# Substitutions in a minibinder against a *Hepatospora eriocheir* protein

The starting design is a 75-residue helical minibinder that sits against strands, loops and helical residues of an FAD/NAD(P)-binding domain-containing protein from *Hepatospora eriocheir*. All structures and outcomes here are computed, and none is measured.

Target: MIVLVGNSPATTICAIYLKTANKKVFVIRDDSELGYKTTVLPGYKGTQSEYNNECFRQAINIVGEENYLECKSTEIVVGEKNIIVNNRKIDFNLLVVDSHETYQINDKNIISVVNFMKDHEGLTDEVYNEAIILASMGCKIAYMIKEMKIE

Starting design: SKSFSPEKKKEIRELFVEFLKEEGVSAKNFEKKPPSMIEDEEFKRLFKSFANVAKESKSKKSKETIERIEKLINQ

The predicted pose of the binder on its target:
Amino acid sequence: MIVLVGNSPATTICAIYLKTANKKVFVIRDDSELGYKTTVLPGYKGTQSEYNNECFRQAINIVGEENYLECKSTEIVVGEKNIIVNNRKIDFNLLVVDSHETYQINDKNIISVVNFMKDHEGLTDEVYNEAIILASMGCKIAYMIKEMKIE
Amino acid sequence: SKSFSPEKKKEIRELFVEFLKEEGVSAKNFEKKPPSMIEDEEFKRLFKSFANVAKESKSKKSKETIERIEKLINQ
């Protein structure tokens, strides 16, 4: 089971790619906020926020409604191998979060999109809040996870 | 309904930590969170969530801890 927690295209795109690779995924949309640098996404007729919402609608369709929850970050309890969210305890082999700082977590079974961007982009957050960049990070993280051969 | 006192918030949070340990949830970030920063409605929602987890739990201690929390929340 791979649990993904976030409110960004990184969360949804990662989940879609993992699901199409036949991984067990569970998606939790939290209330973390993305401060987009622009309201427009070139090549898309809507705002970056509208793009994010469409990504969530598509992710829900692909992972199934039974594998999706919405919950405030303050009401989510993240453990090392499990998460309590919205009346459920969910065990995971791997957790993907938009930011480790939201939950103040640091563990080998936890991938932080923010940390991944720093490690692969060599930069601190200059483009962190661009929806297309976050979507690309979600895709890259999904390919990295497929190479880990998680059982 | 009346606000939780700081003392009551501390007691509830300690029982929440006990419940998490009994359920095998090692959540260091939750254990460090000051009780005063948790809103009354957040306590109630966490209690509801934990109570539902306890219904499916094999742990008798988890169920007992939830009953103690319920008593504190409802007086």

Target residues are always labelled as such; all others belong to the binder. L20, V25, F30 and F50 cover a hydrophobic patch formed by target V77 and I84. Around it, E23 forms a salt bridge with target K89, and R45 forms another with target E75. The loop after helix 1 meets target E80 and N82, helix 2 reaches target Y103 and Q104, and helix 3 runs from target T74 to target K89.

## 1. N29L/F50M

Modeling suggests that, upon N29L/F50M, the binder loses affinity for the target. Originally, N29 in helix 2 hydrogen-bonds to the backbone of target Y103, and F50 in helix 3 covers target V77 and I84. Leucine has no polar side-chain group and methionine no ring. Either could matter, but the mutant cannot be placed reliably.

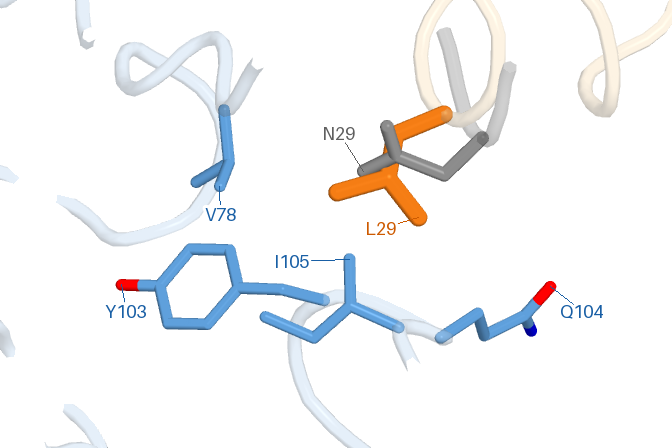
N29L near target V78, Y103, Q104 and I105, with the old side chain gray, the new one orange and target residues blue. In every panel, a dashed line is a polar contact in that particular model; the description keeps to bonds found in a majority of the models.

## 2. N29S/S49I

With N29S/S49I included, the binder is predicted to underperform the starting design. S49 in helix 3 hydrogen-bonds to the backbone of target N87, which an isoleucine side chain cannot do, while serine shortens the reach of position 29. No dependable binding mode emerges, so any loss of bonds is inferred.

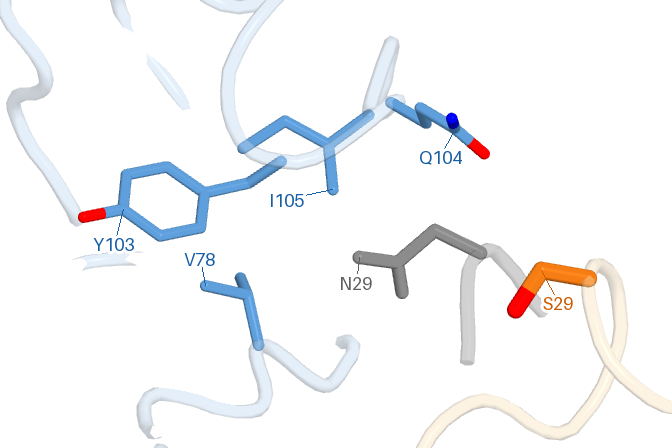
N29S beside target V78, Y103, Q104 and I105.

## 3. K28R/S49H

For K28R/S49H, predicted affinity is compromised. K28 in helix 2 only grazes target E80, and arginine preserves its charge. Histidine may be too bulky where serine meets the target N87 backbone, although the mutant's placement is too uncertain to show this.

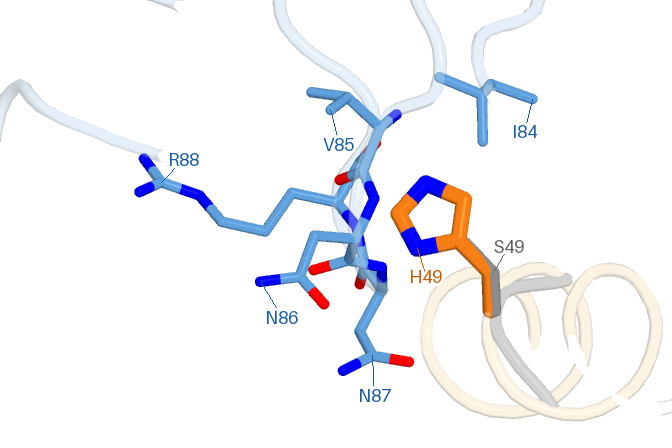
S49H, overlaid on the earlier design's pose, with target I84 through R88.

## 4. S49L/F50V

After S49L/F50V, the binder is expected to lose affinity relative to the starting design. Leucine removes the hydroxyl facing target N87, and valine offers target V77 and I84 less surface than phenylalanine. Both are plausible costs, though the complex is poorly defined.

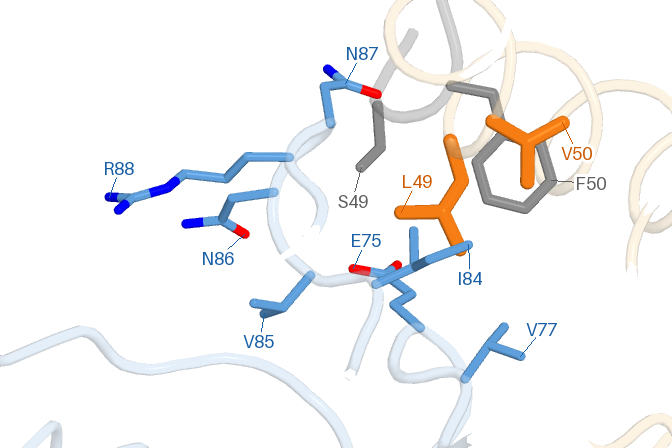
S49L/F50V with target E75, V77 and I84 through R88.

## 5. F19M/A27G

Modeling suggests that F19M/A27G weakens binding. F19 in helix 1 brushes target I84, and A27 in the following loop lightly touches target V77, V78 and G79. These marginal contacts explain little, and the mutant has no reliable pose. Glycine may loosen the loop.

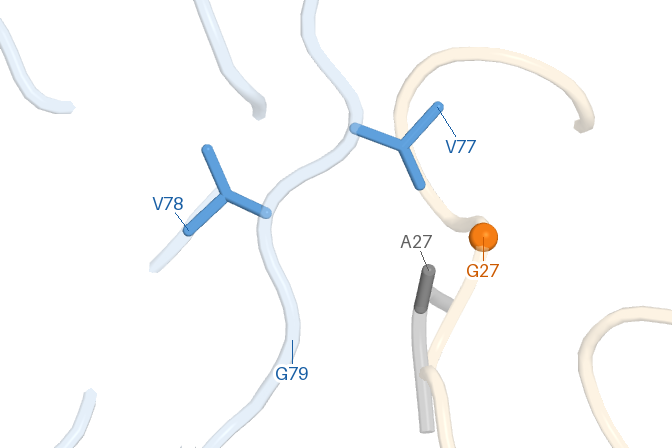
A27G beside target V77, V78 and G79.

## 6. S26H/E42L

With S26H/E42L, the binder is predicted to outbind the starting design by a wide margin. In the loop, H26 still rests against target E80, although this model lacks the earlier backbone hydrogen bond. In helix 3, L42 keeps the contact with target T74 and adds one with target E75.

Removing a negative charge near target E75 while adding nonpolar surface may help, but neither substitution is tested alone. Both carry forward in what is now the current lead.

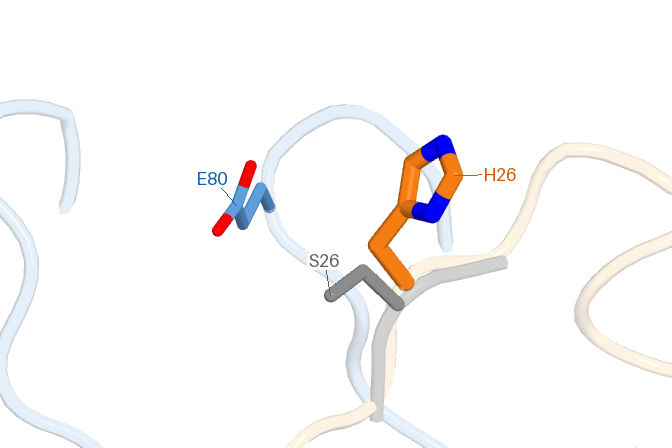
S26H beside target E80.

## 7. R45Y/N52L

For R45Y/N52L, predicted affinity is severely compromised. In helix 3 of the current lead, R45 pairs with target E75 and N52 hydrogen-bonds to target N87. Tyrosine lacks the charge and leucine the amide, so both interactions are probably lost, though no trustworthy pose confirms it.

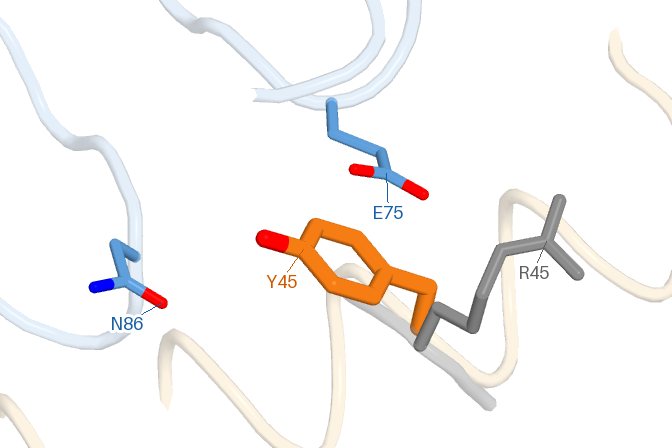
R45Y with target E75 and N86.

## 8. E23F/K48R

After E23F/K48R, the binder shows a large computed loss in affinity relative to the current lead. E23 in helix 1 holds target K89 through a salt bridge and a backbone hydrogen bond, whereas K48 in helix 3 only skims target N87. The mutant's position is uncertain, but losing the carboxylate seems the likelier cause.

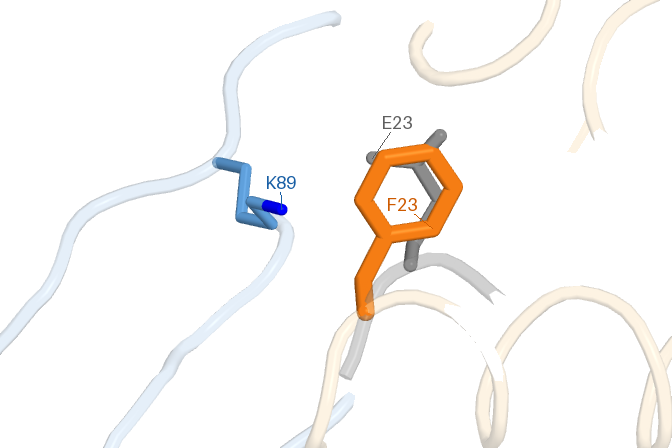
E23F, superimposed on the earlier design's pose, with target K89.

## 9. L20W/K28N

Modeling suggests that, upon L20W/K28N, the binder loses much of its affinity. In the current lead, L20 in helix 1 lies against target V77, and K28 forms a salt bridge with target E80. Tryptophan may crowd the patch, and asparagine cannot keep the charge pair. The mutant does not dock convincingly.

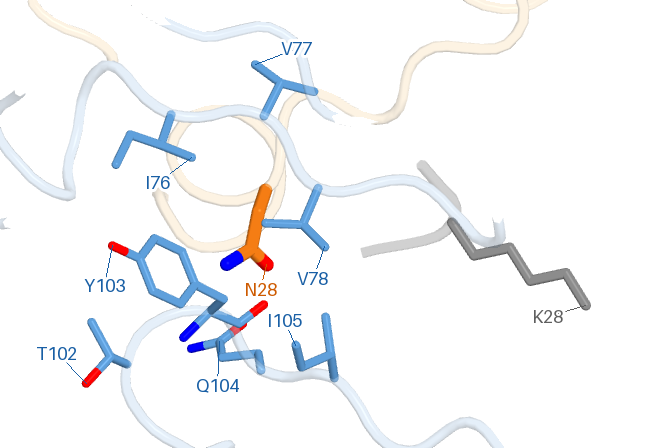
K28N, overlaid on the earlier design's pose, with target I76 through V78 and T102 through I105.

## 10. N29S/L46I

With N29S/L46I included, the binder is predicted to fall far below the current lead. N29 contacts only target Q104 in that design; S29 keeps this contact and hydrogen-bonds to the backbone of target Y103. In helix 3, however, I46 loses the packing that leucine makes against target E75. A β-branched side chain may fit this helical site poorly.

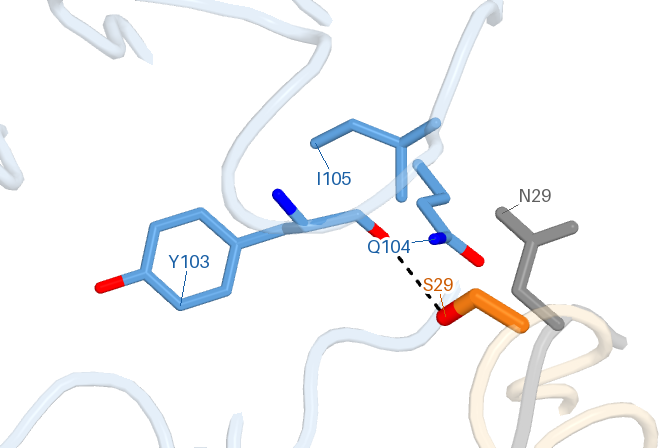
N29S with target Y103, Q104 and I105.

## 11. L20Y/S49N

For L20Y/S49N, predicted affinity is sharply reduced. Tyrosine brings a large, polar-tipped ring to the position facing target V77, and asparagine enlarges the residue bonded to the target N87 backbone. Both sites may have little spare room, but no settled pose is available to check.

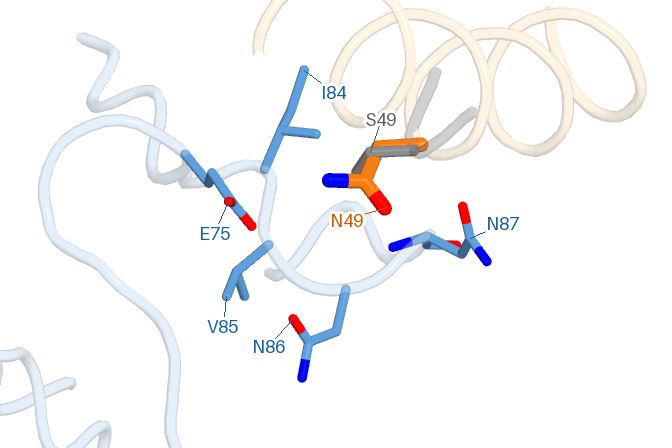
S49N near target E75 and I84 through N87.

## 12. K33R/N52G

After K33R/N52G, the binder shows a predicted gain in affinity over the current lead. Loop residue K33 has no stable target contact, and R33 just reaches target T74. G52 gives up the hydrogen bond and packing with target N87, but neighboring V53 gains a backbone-to-backbone hydrogen bond with that residue and packs against target I84.

Glycine may let helix 3 settle closer, although a contribution from R33 cannot be excluded. Both substitutions carry forward.

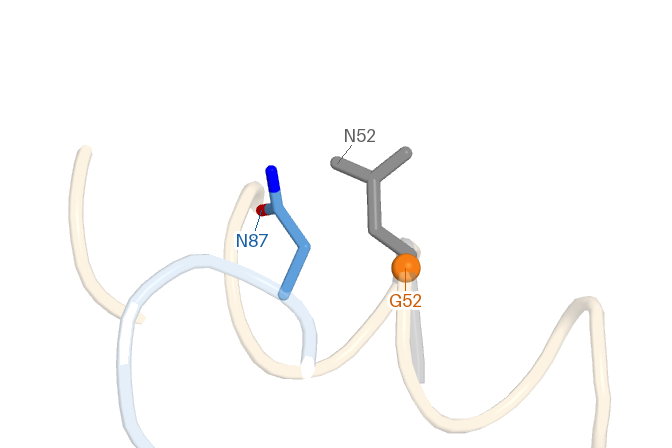
N52G beside target N87.

## 13. G24E/L46K

Modeling suggests that G24E/L46K greatly weakens binding. G24 makes a backbone hydrogen bond to target N82, in a loop whose shape may require glycine. L46 packs against target E75, and although lysine offers a complementary charge, it may replace that packing poorly. The mutant's own contacts cannot be assigned.

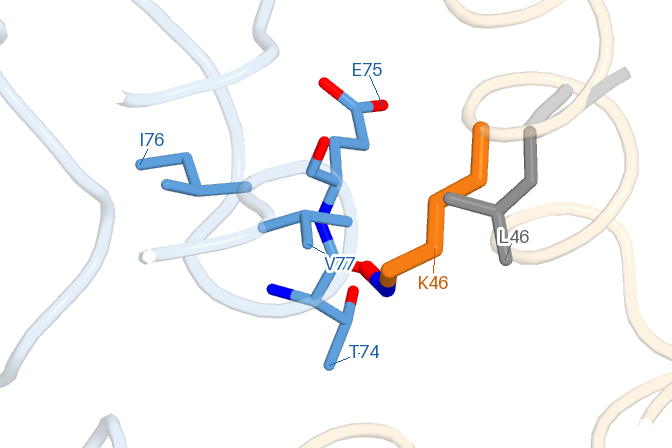
L46K with target T74 through V77.

## 14. N29S/K58D

With N29S/K58D, the binder is expected to underperform the current lead substantially. Here N29 hydrogen-bonds to the backbone of target Y103 and lies against target Y103 and Q104, while loop residue K58 has no lasting target contact. Shortening residue 29 is the more direct explanation, but the mutant's binding mode is unresolved.

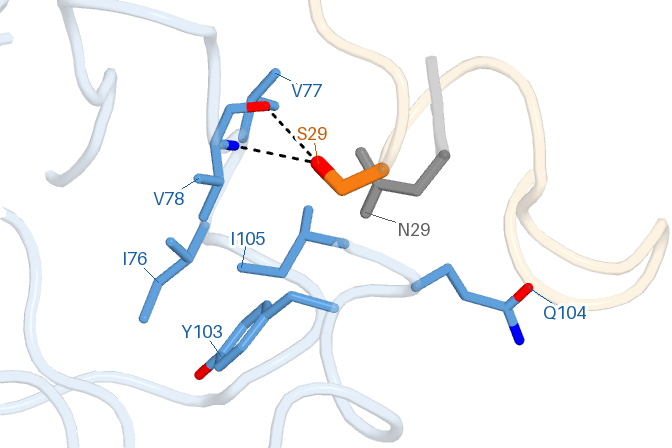
N29S with target I76 through V78 and Y103 through I105.

## 15. P6L/F16M

For P6L/F16M, predicted affinity is improved. Neither helix 1 position makes steady contact with the target, before or after. Elsewhere, L42 regains packing against target E75, which the preceding lead's model lacks. Direct contacts do not explain the gain, which may reflect a change in the binder's own fold. This mutant becomes the current lead.

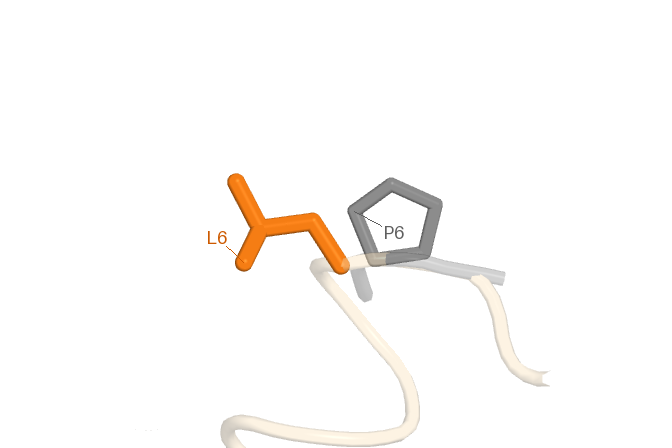
P6L, with no target residue close enough to be drawn.

## 16. S3E/K44R

After S3E/K44R, predicted affinity is roughly at parity with the current lead. Position 3 in the N-terminal loop and position 44 in helix 3 make no persistent target contact in either form, which fits the neutral result. Neither substitution is kept.

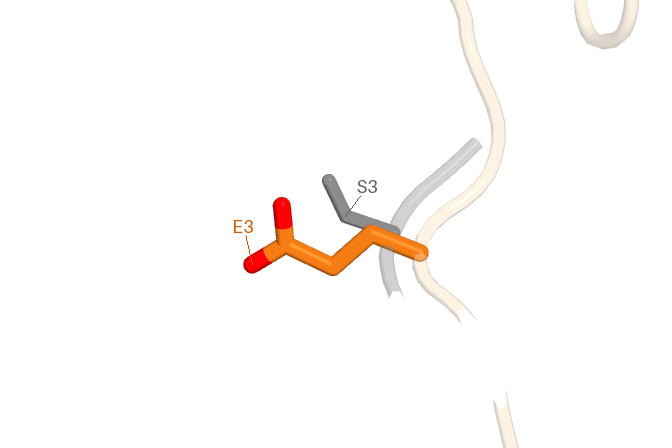
S3E, with no target residue within drawing range.

## 17. L20F/R45Q

Modeling suggests that, upon L20F/R45Q, affinity drops steeply. F20 keeps the contact with target V77 and also reaches target I84, while V53 loses its own packing there. Q45 still touches target E75 but forms no salt bridge. The missing charge, displacement of V53 by the ring, or both may be responsible.

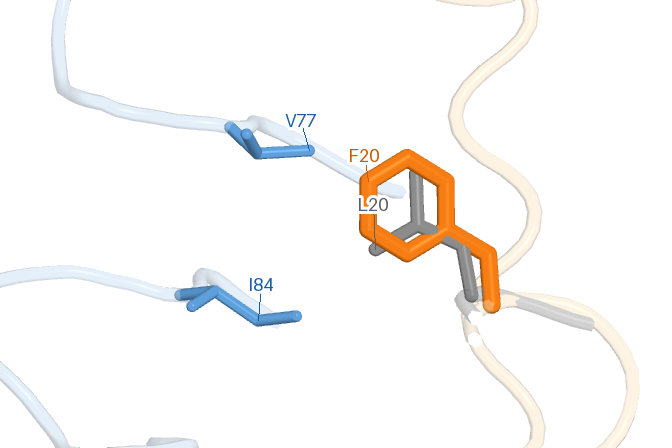
L20F with target V77 and I84.

## 18. V17I/K58D

With V17I/K58D, the binder is predicted to track the current lead closely. Neither position 17 in helix 1 nor position 58 engages the target steadily, before or after, and the pair is not retained. The tolerance of K58D here points toward N29S as the problem in mutant 14, although the backgrounds differ.

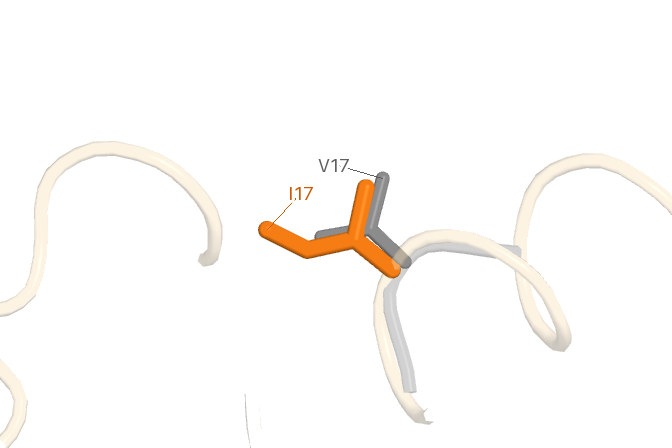
V17I, with no target residue near enough to show.

## 19. F50Y/G52N

For F50Y/G52N, predicted affinity is heavily compromised. Y50 keeps its contact with target I84 but loses target V77, while N52 restores the hydrogen bond and packing with target N87.

The wider interface also shifts. V25 and A27 now pack against target V77, and K32 hydrogen-bonds to target Q104. H26 loses its packing with target E80, as does L42 with target T74, and N29 loses its bond to target Y103. A hydroxyl on the hydrophobic patch, renewed bulk at position 52, or both may unseat the binder.

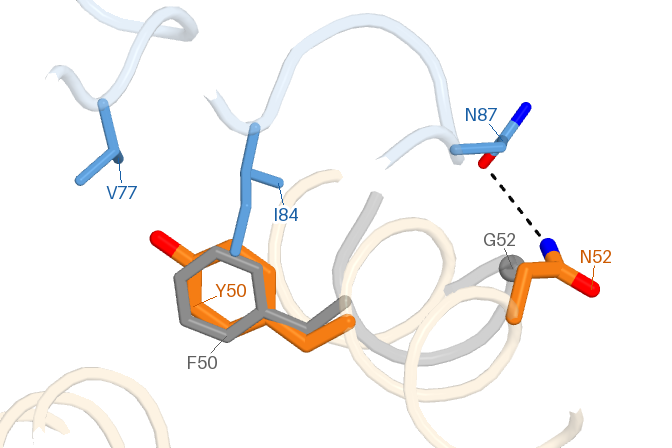
F50Y/G52N with target V77, I84 and N87.

## Final design and interface preferences

The best design carries P6L/F16M/S26H/K33R/E42L/N52G. It is predicted to bind far better than the starting design, with a confidently modelled interface in which H26 again makes the backbone hydrogen bond to target E80.

Final design: SKSFSLEKKKEIRELMVEFLKEEGVHAKNFEKRPPSMIEDELFKRLFKSFAGVAKESKSKKSKETIERIEKLINQ

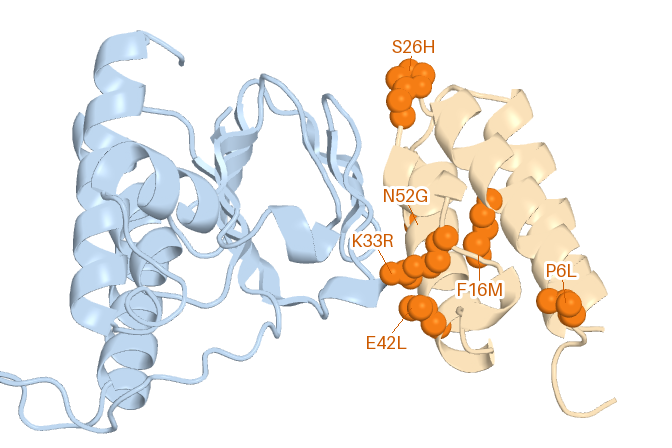
The final complex, with the target pale blue, the binder pale orange and side chains that differ from the start as orange spheres.

Because the substitutions come in pairs, preferences at single positions are inferences. The predictions favor a closely fitted nonpolar center, with L20, V25, F50 and V53 over target V77 and I84. They favor complementary charges on either side, E23 for target K89 and R45 for target E75, and leucines at positions 42 and 46 against the surface around target E75. Compact polar residues suit the target backbone, with N29 at target Y103 and S49 at target N87. Glycines at positions 24 and 52 appear to allow close backbone approach, and histidine at position 26 sits well against target E80.

The predictions disfavor mutants that put aromatic rings at position 20, enlarge S49, remove either flanking salt bridge, or replace G24, N29, L46 or F50. Added bulk or an extra hydrogen bond is not enough in itself: the favored designs preserve the hydrophobic fit and leave helix 3 room to lie close to target N87.